# Interface edits in a minibinder against a phosphoesterase

The starting design was a 64-residue minibinder, modelled with its strands and adjoining loops lying against a phosphoesterase.

Target sequence: MKIGIISDTHDHMDNIRKALKIFKENNVKAIIHAGDFVSPFTWRVFKDFEGEFYGVFGNNDGDRVLLKKMYGERIQPQIREFEIEGKRIALMHEPQMLEALAQSGRFDLIVYGHMHEVDIRRINNTLIINPGEACGWLYGKATVVVLDIERLEPSVISL

Starting design: QELYTRKEIEVLDLKTGKTKRVTALVDEELGYFSAVIKDENGRRVQLYGKLLNKPPYLAERRYI

Binder residues L25, D27, L30, Y32 and S34 surrounded the target's helical F41, while D27 and E29 formed salt bridges with target R44. Further along, binder Q46 hydrogen-bonded to target H10 and D11, and binder V36, R44 and I64 lay against target W137. All structures and binding changes were predicted computationally, and none was confirmed by measurement. Each step edited the baseline, the best binder design so far.

## Step 1: L3F

L3F enlarged a loop leucine that rested on target R44. Predicted binding was about level with the baseline, and the edit was not kept. Phenylalanine touched the same arginine, so its ring apparently added little.

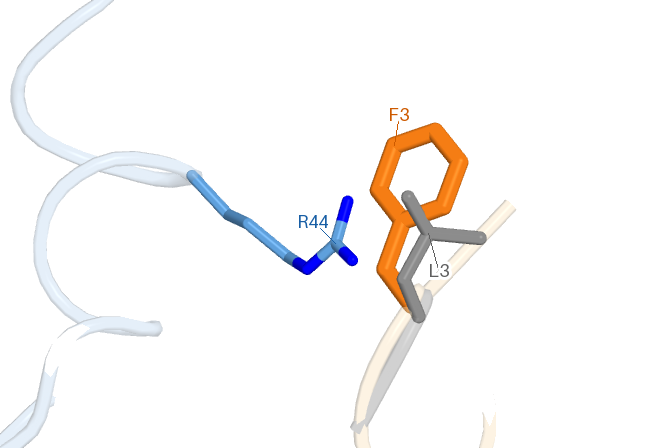
L3F beside target R44, with the old side chain in gray, the new one in orange and target residues in blue. Each close-up shows one of several predicted models, with close polar atoms joined by dashes; some don't hold up in repeat predictions, and the text doesn't count them.

## Step 2: L30I and Y48P

The binder was changed by L30I, at a loop residue touching target P40, F41, R44 and M70, and by Y48P, at a strand residue touching target G62. Predicted binding improved, and the pair entered the baseline.

I30 kept the same partners, while P48 met target V38. Binder Y32 gained a hydrogen bond to target D63, and both Y32 and K50 reached target L66, although binder Y4 left target V45. A closer fit around Y32 may have helped, but neither edit could be credited alone.

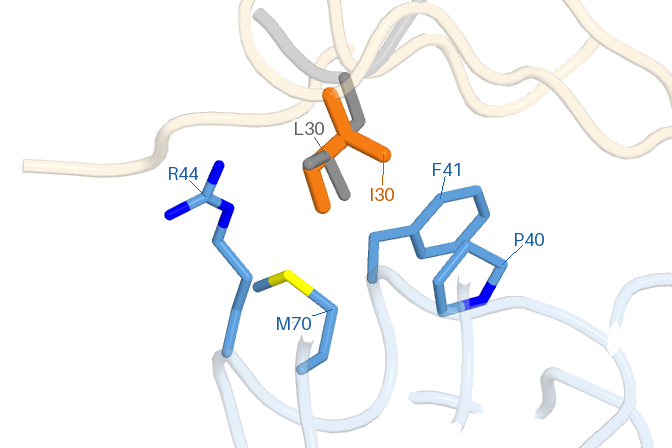
L30I among target P40, F41, R44 and M70.

## Step 3: S34I

S34I replaced a strand serine that hydrogen-bonded to target D11 and touched target F41. Once it was made, the modelled interaction was severely undermined. No reliable pose emerged, plausibly because isoleucine lacks the hydroxyl and crowds a site suited to a small residue.

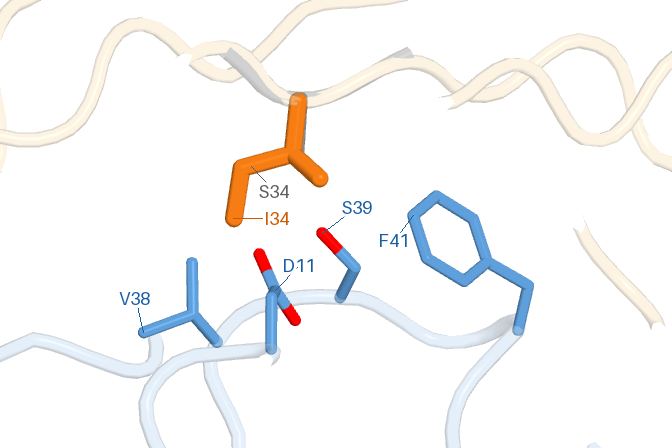
S34I overlaid on the earlier pose, with target D11, V38, S39 and F41.

## Step 4: K50H

K50H replaced a strand lysine that paired with target D63 and lay against target L66. This variant was predicted to be a much weaker binder than the baseline. Its placement was uncertain; histidine, shorter and mostly neutral, probably supplied neither the reach nor the charge of lysine.

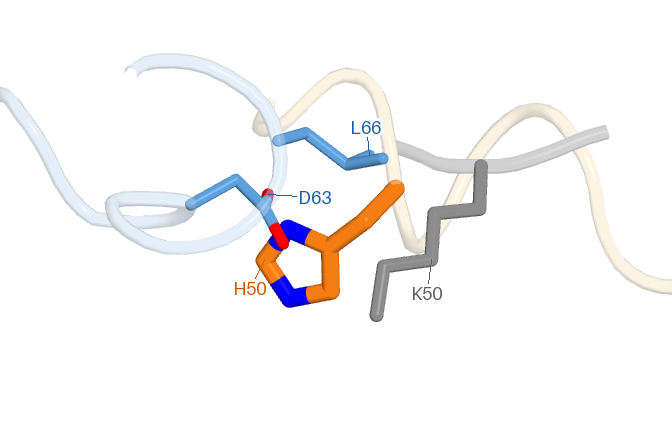
K50H overlaid on the earlier pose, with target D63 and L66.

## Step 5: L3F, V36T, R44Y and E60R

L3F returned alongside V36T, R44Y and E60R. Binder L3 had touched target R44, the binder's V36 and R44 had touched target W137, and E60 had no steady partner. The computed verdict was a gain, and all four edits were carried forward.

F3, T36 and Y44 kept that packing, although Y44 lacked arginine's hydrogen bond to the W137 backbone, and R60 remained unengaged. Tyrosine may suit the tryptophan surface, but the contacts did not reveal which edit helped.

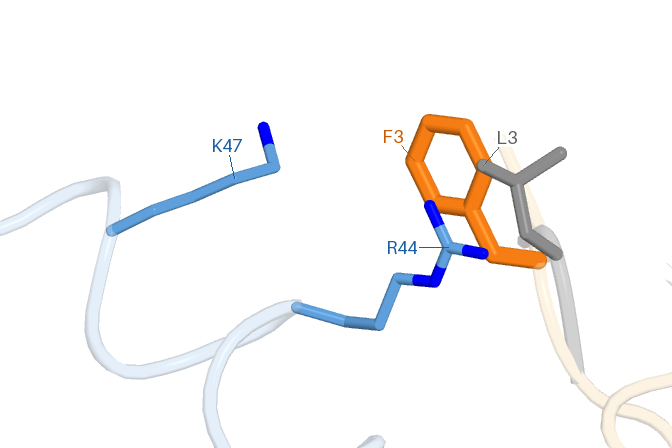
L3F with target R44 and K47.

## Step 6: L25H, I30H, F33W and Q46I

L25H and I30H altered two residues against target F41, F33W enlarged one that only grazed target S39 and F41, and Q46I replaced the glutamine bonded to target H10 and D11. The result was a large predicted loss relative to the baseline. No dependable pose was found. Lost hydrogen bonds, added bulk or greater polarity around F41 could each have contributed.

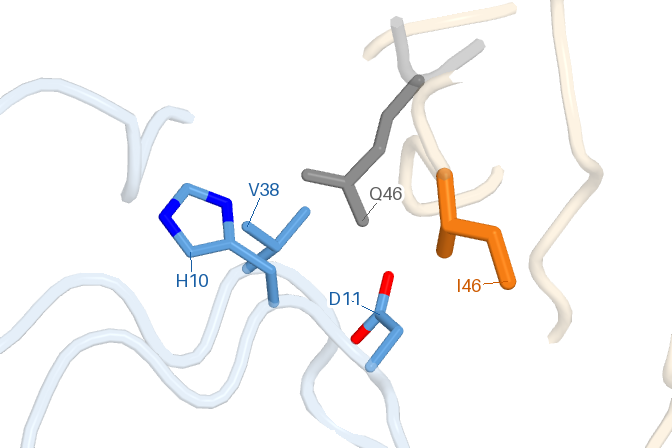
Q46I overlaid on the earlier pose, with target H10, D11 and V38.

## Step 7: L25Y and E29F

The binder was changed by L25Y, on target F41, and E29F, at a salt bridge to target R44. Predicted binding was sharply impaired. Y25 reached target M13 as well as F41, but F29 found no stable partner and the pose shifted. Binder Y4 lost target M13, and binder I30 lost target R44 and M70. The missing charge or the larger rings may have displaced the binder.

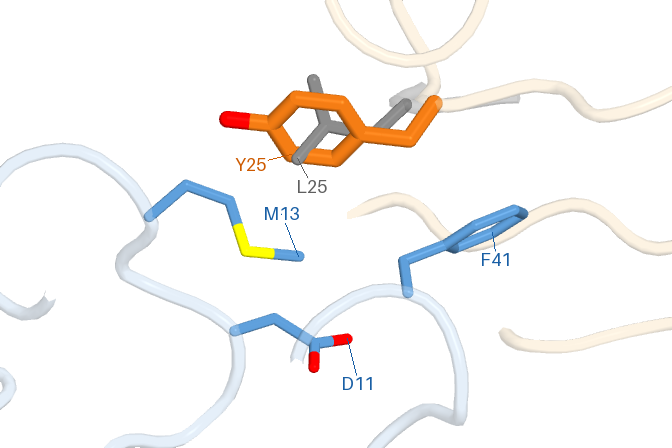
L25Y with target D11, M13 and F41.

## Step 8: Y4W, I30S, Q46E and R62Y

Y4W changed a contact with target M13, R17 and R44, and I30S one with the patch around target F41. Q46E altered the partner of target H10 and D11, and R62Y a contact with target N60. Together they greatly weakened the predicted interaction, leaving no trustworthy pose. Serine offers little nonpolar surface and glutamate could repel D11, though neither effect was isolated.

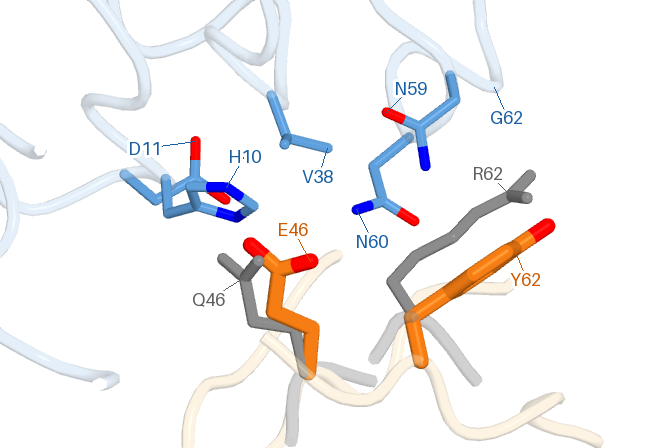
Q46E and R62Y with target H10, D11, V38, N59, N60 and G62.

## Step 9: D27N

D27N neutralised a strand aspartate that touched target F41 and paired with target R44. The variant was expected to bind far more weakly than the baseline and could not be placed reliably. Because asparagine is nearly the same size, the lost charge was the likely cause.

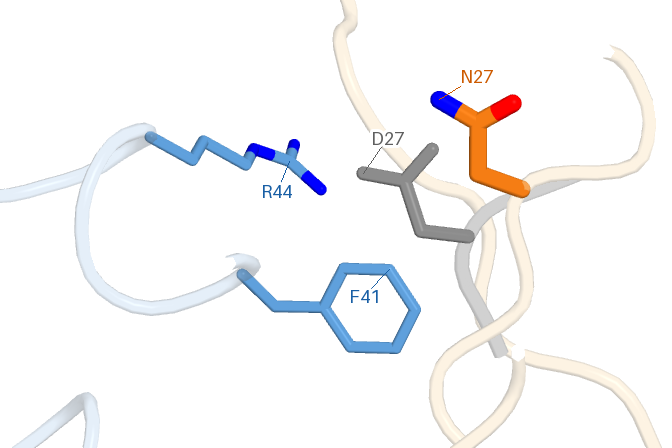
D27N with target F41 and R44.

## Step 10: Y32G, Y44E, R62H and Y63Q

Y32G removed a ring contacting target S39, P40, F41, D63 and L66, and Y44E replaced one on target W137. R62H and Y63Q changed the residues meeting target N60. The computed verdict was a heavy loss, with no settled pose. Removing aromatic packing at two sites was a plausible cause, but individual effects could not be separated.

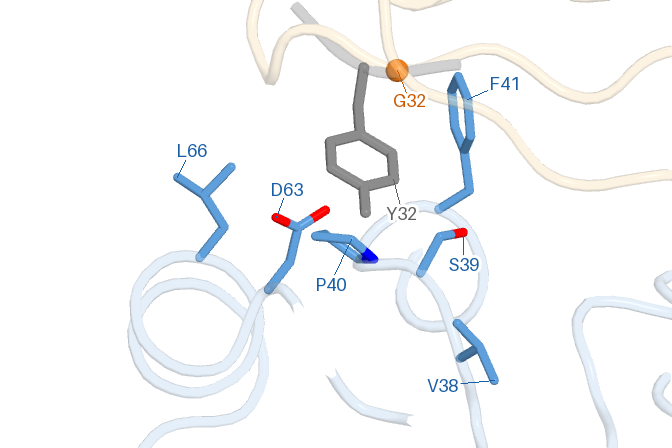
Y32G with target V38, S39, P40, F41, D63 and L66.

## Step 11: D27I

D27I put a hydrophobic side chain where aspartate had met target F41 and R44. Predicted binding fell far below the baseline, and no convincing pose remained. With both polar and nonpolar neutral replacements faring badly, the position appeared to need its negative charge.

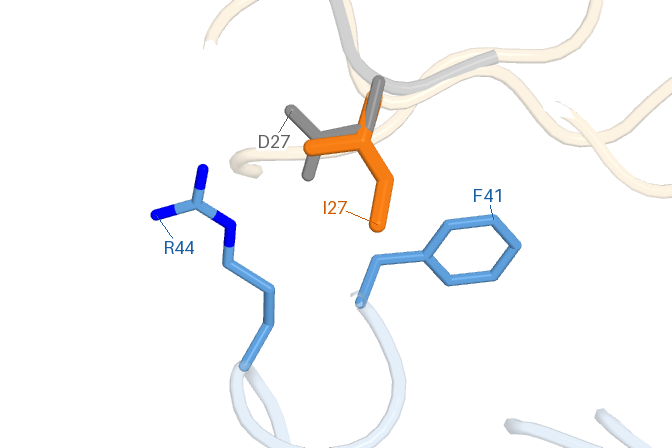
D27I overlaid on the earlier pose, with target F41 and R44.

## Step 12: L25M, E29F, I30A and Y63T

The binder received L25M and I30A beside target F41, E29F at the salt bridge to target R44, and Y63T where its backbone bonded to target N60. A steep drop in predicted binding followed, and the pose was unresolved. The loss of E29, shared with step 7, and the smaller surface of alanine were both possible causes.

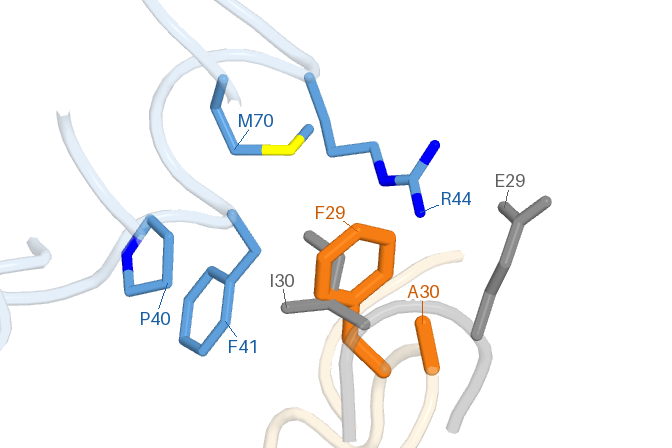
I30A and E29F overlaid on the earlier pose, with target P40, F41, R44 and M70.

## Step 13: L58Q

L58Q replaced a strand leucine that had no lasting contact with the target. Once it was made, the predicted interaction strengthened, and the variant became the baseline. Glutamine had no steady target partner either, so the contacts did not explain the gain.

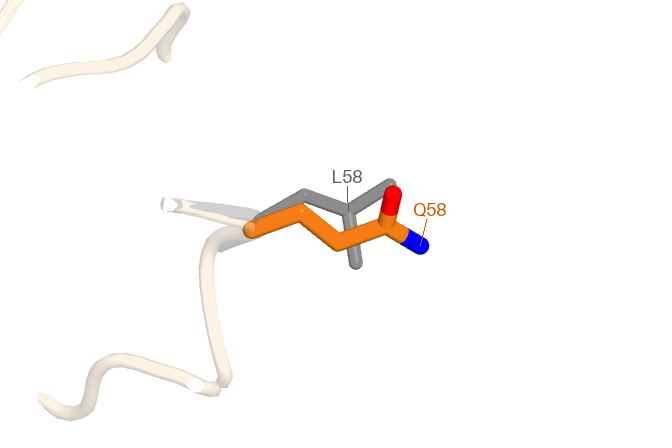
L58Q, with no target residue near enough to be drawn.

## Step 14: Y4G

Y4G removed a loop tyrosine that lay on target M13 and hydrogen-bonded to target R17. The variant was modelled as a much weaker binder. The backbones of binder G4 and F3 now bonded to target R44, and F3 reached target P40 and F41. However, binder D27 and E29 lost their salt bridges, and I30 left target P40. The tyrosine may have held this loop in an arrangement compatible with those bridges.

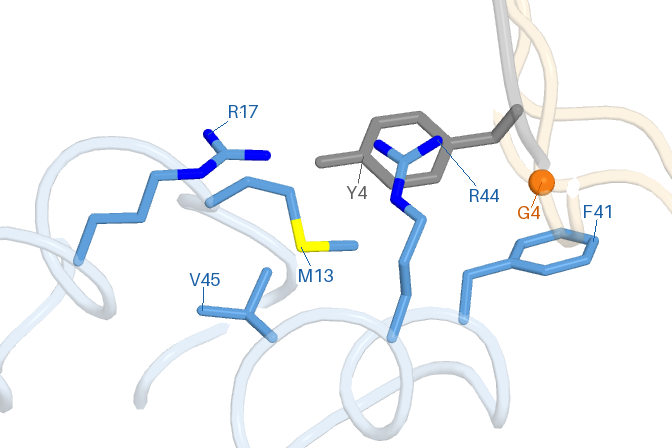
Y4G with target M13, R17, F41, R44 and V45.

## Step 15: F3D

F3D placed an acid where phenylalanine had rested on target R44. The computed verdict was roughly neutral, so F3 stayed. Aspartate kept that contact and added salt bridges to target R44 and K47. Such bridges may yield little when their charges are already well solvated by water.

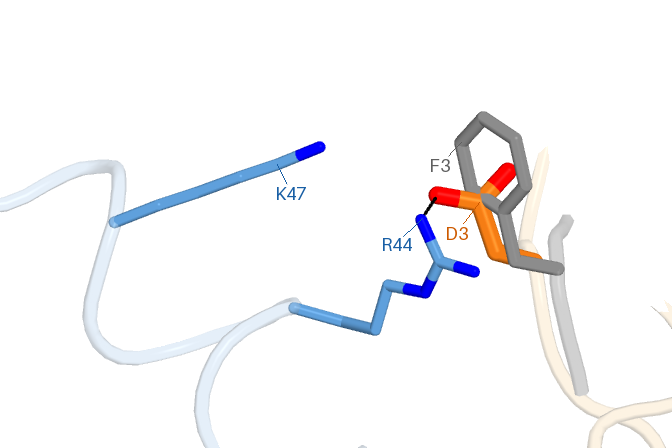
F3D with target R44 and K47.

## Step 16: Q46F and R62V

Q46F replaced the glutamine contacting target H10, D11 and V38, and R62V shortened a residue on target N60. The result was a large loss in predicted binding. F46 touched target H10, D11 and W137 without hydrogen bonds, while V62 kept its partner. Binder I64 gained target L138, but binder T36 lost W137. Packing probably could not replace glutamine's hydrogen bonds, although R62V may have contributed.

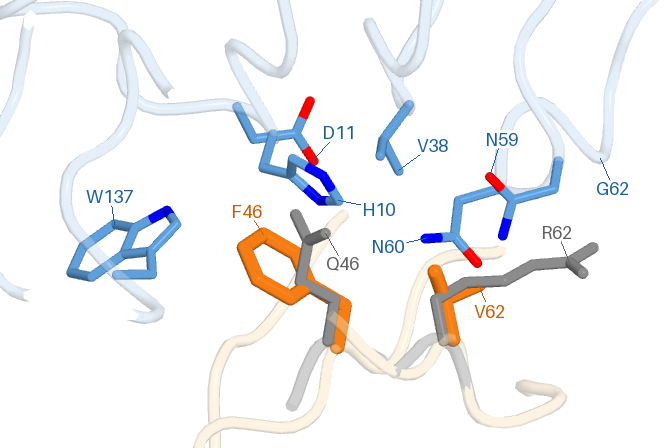
Q46F and R62V with target H10, D11, V38, N60 and W137.

## Step 17: E29P

The binder was changed by E29P, at the loop glutamate paired with target R44. Predicted binding was badly impaired. Proline made no steady contact, binder I30 lost target R44, and binder Y32 and Q46 lost hydrogen bonds to target D63 and D11, respectively. Both the missing charge and proline's backbone constraint may have unsettled the interface.

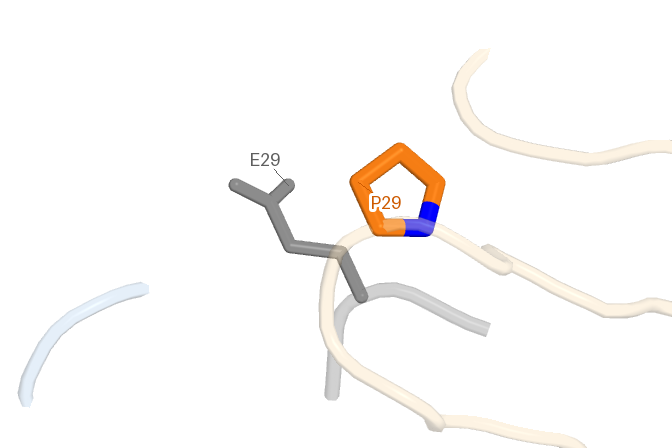
E29P, with the old binder overlaid on the new pose and no target residue near enough to be drawn.

## Final design: L3F, L30I, V36T, R44Y, Y48P, L58Q and E60R

The best design combined steps 2, 5 and 13. It was predicted to bind far better than the start, with a confidently modelled interface.

Final design: QEFYTRKEIEVLDLKTGKTKRVTALVDEEIGYFSATIKDENGRYVQLPGKLLNKPPYQARRRYI

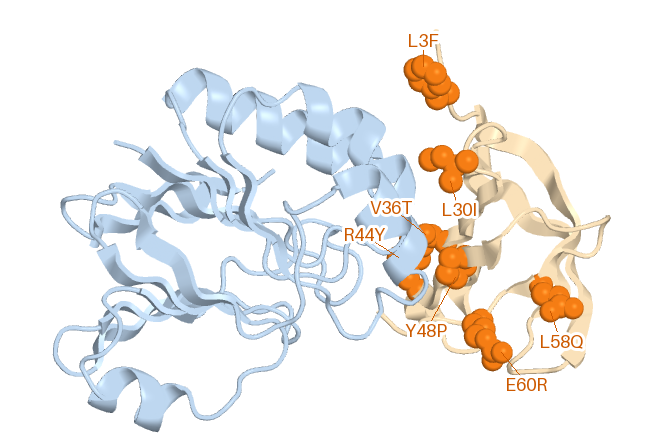
The final complex, with the target in pale blue, the binder in pale orange and side chains that differ from the start as orange spheres.

The predictions favored a binder that covers target F41 and its neighbours with aliphatic side chains at 25 and 30 and tyrosine at 32, and meets target R44 with acids at 27 and 29. They also favored small, polar S34 at target D11, the Q46 amide at target H10 and D11, aromatic Y4 at target M13 and R17, and long K50 beside target L66. Binder T36, Y44 and I64 supplied packing on target W137. Single edits supported the preferences at 4, 27, 29, 34 and 50, whereas the others rested on contacts and combined edits.

Binder position 3 tolerated varied chemistry. Elsewhere, the predictions argued against neutralising the acids, adding bulk at 34, stripping interface tyrosines, or trading hydrogen bonds to target H10 and D11 for hydrophobic contact.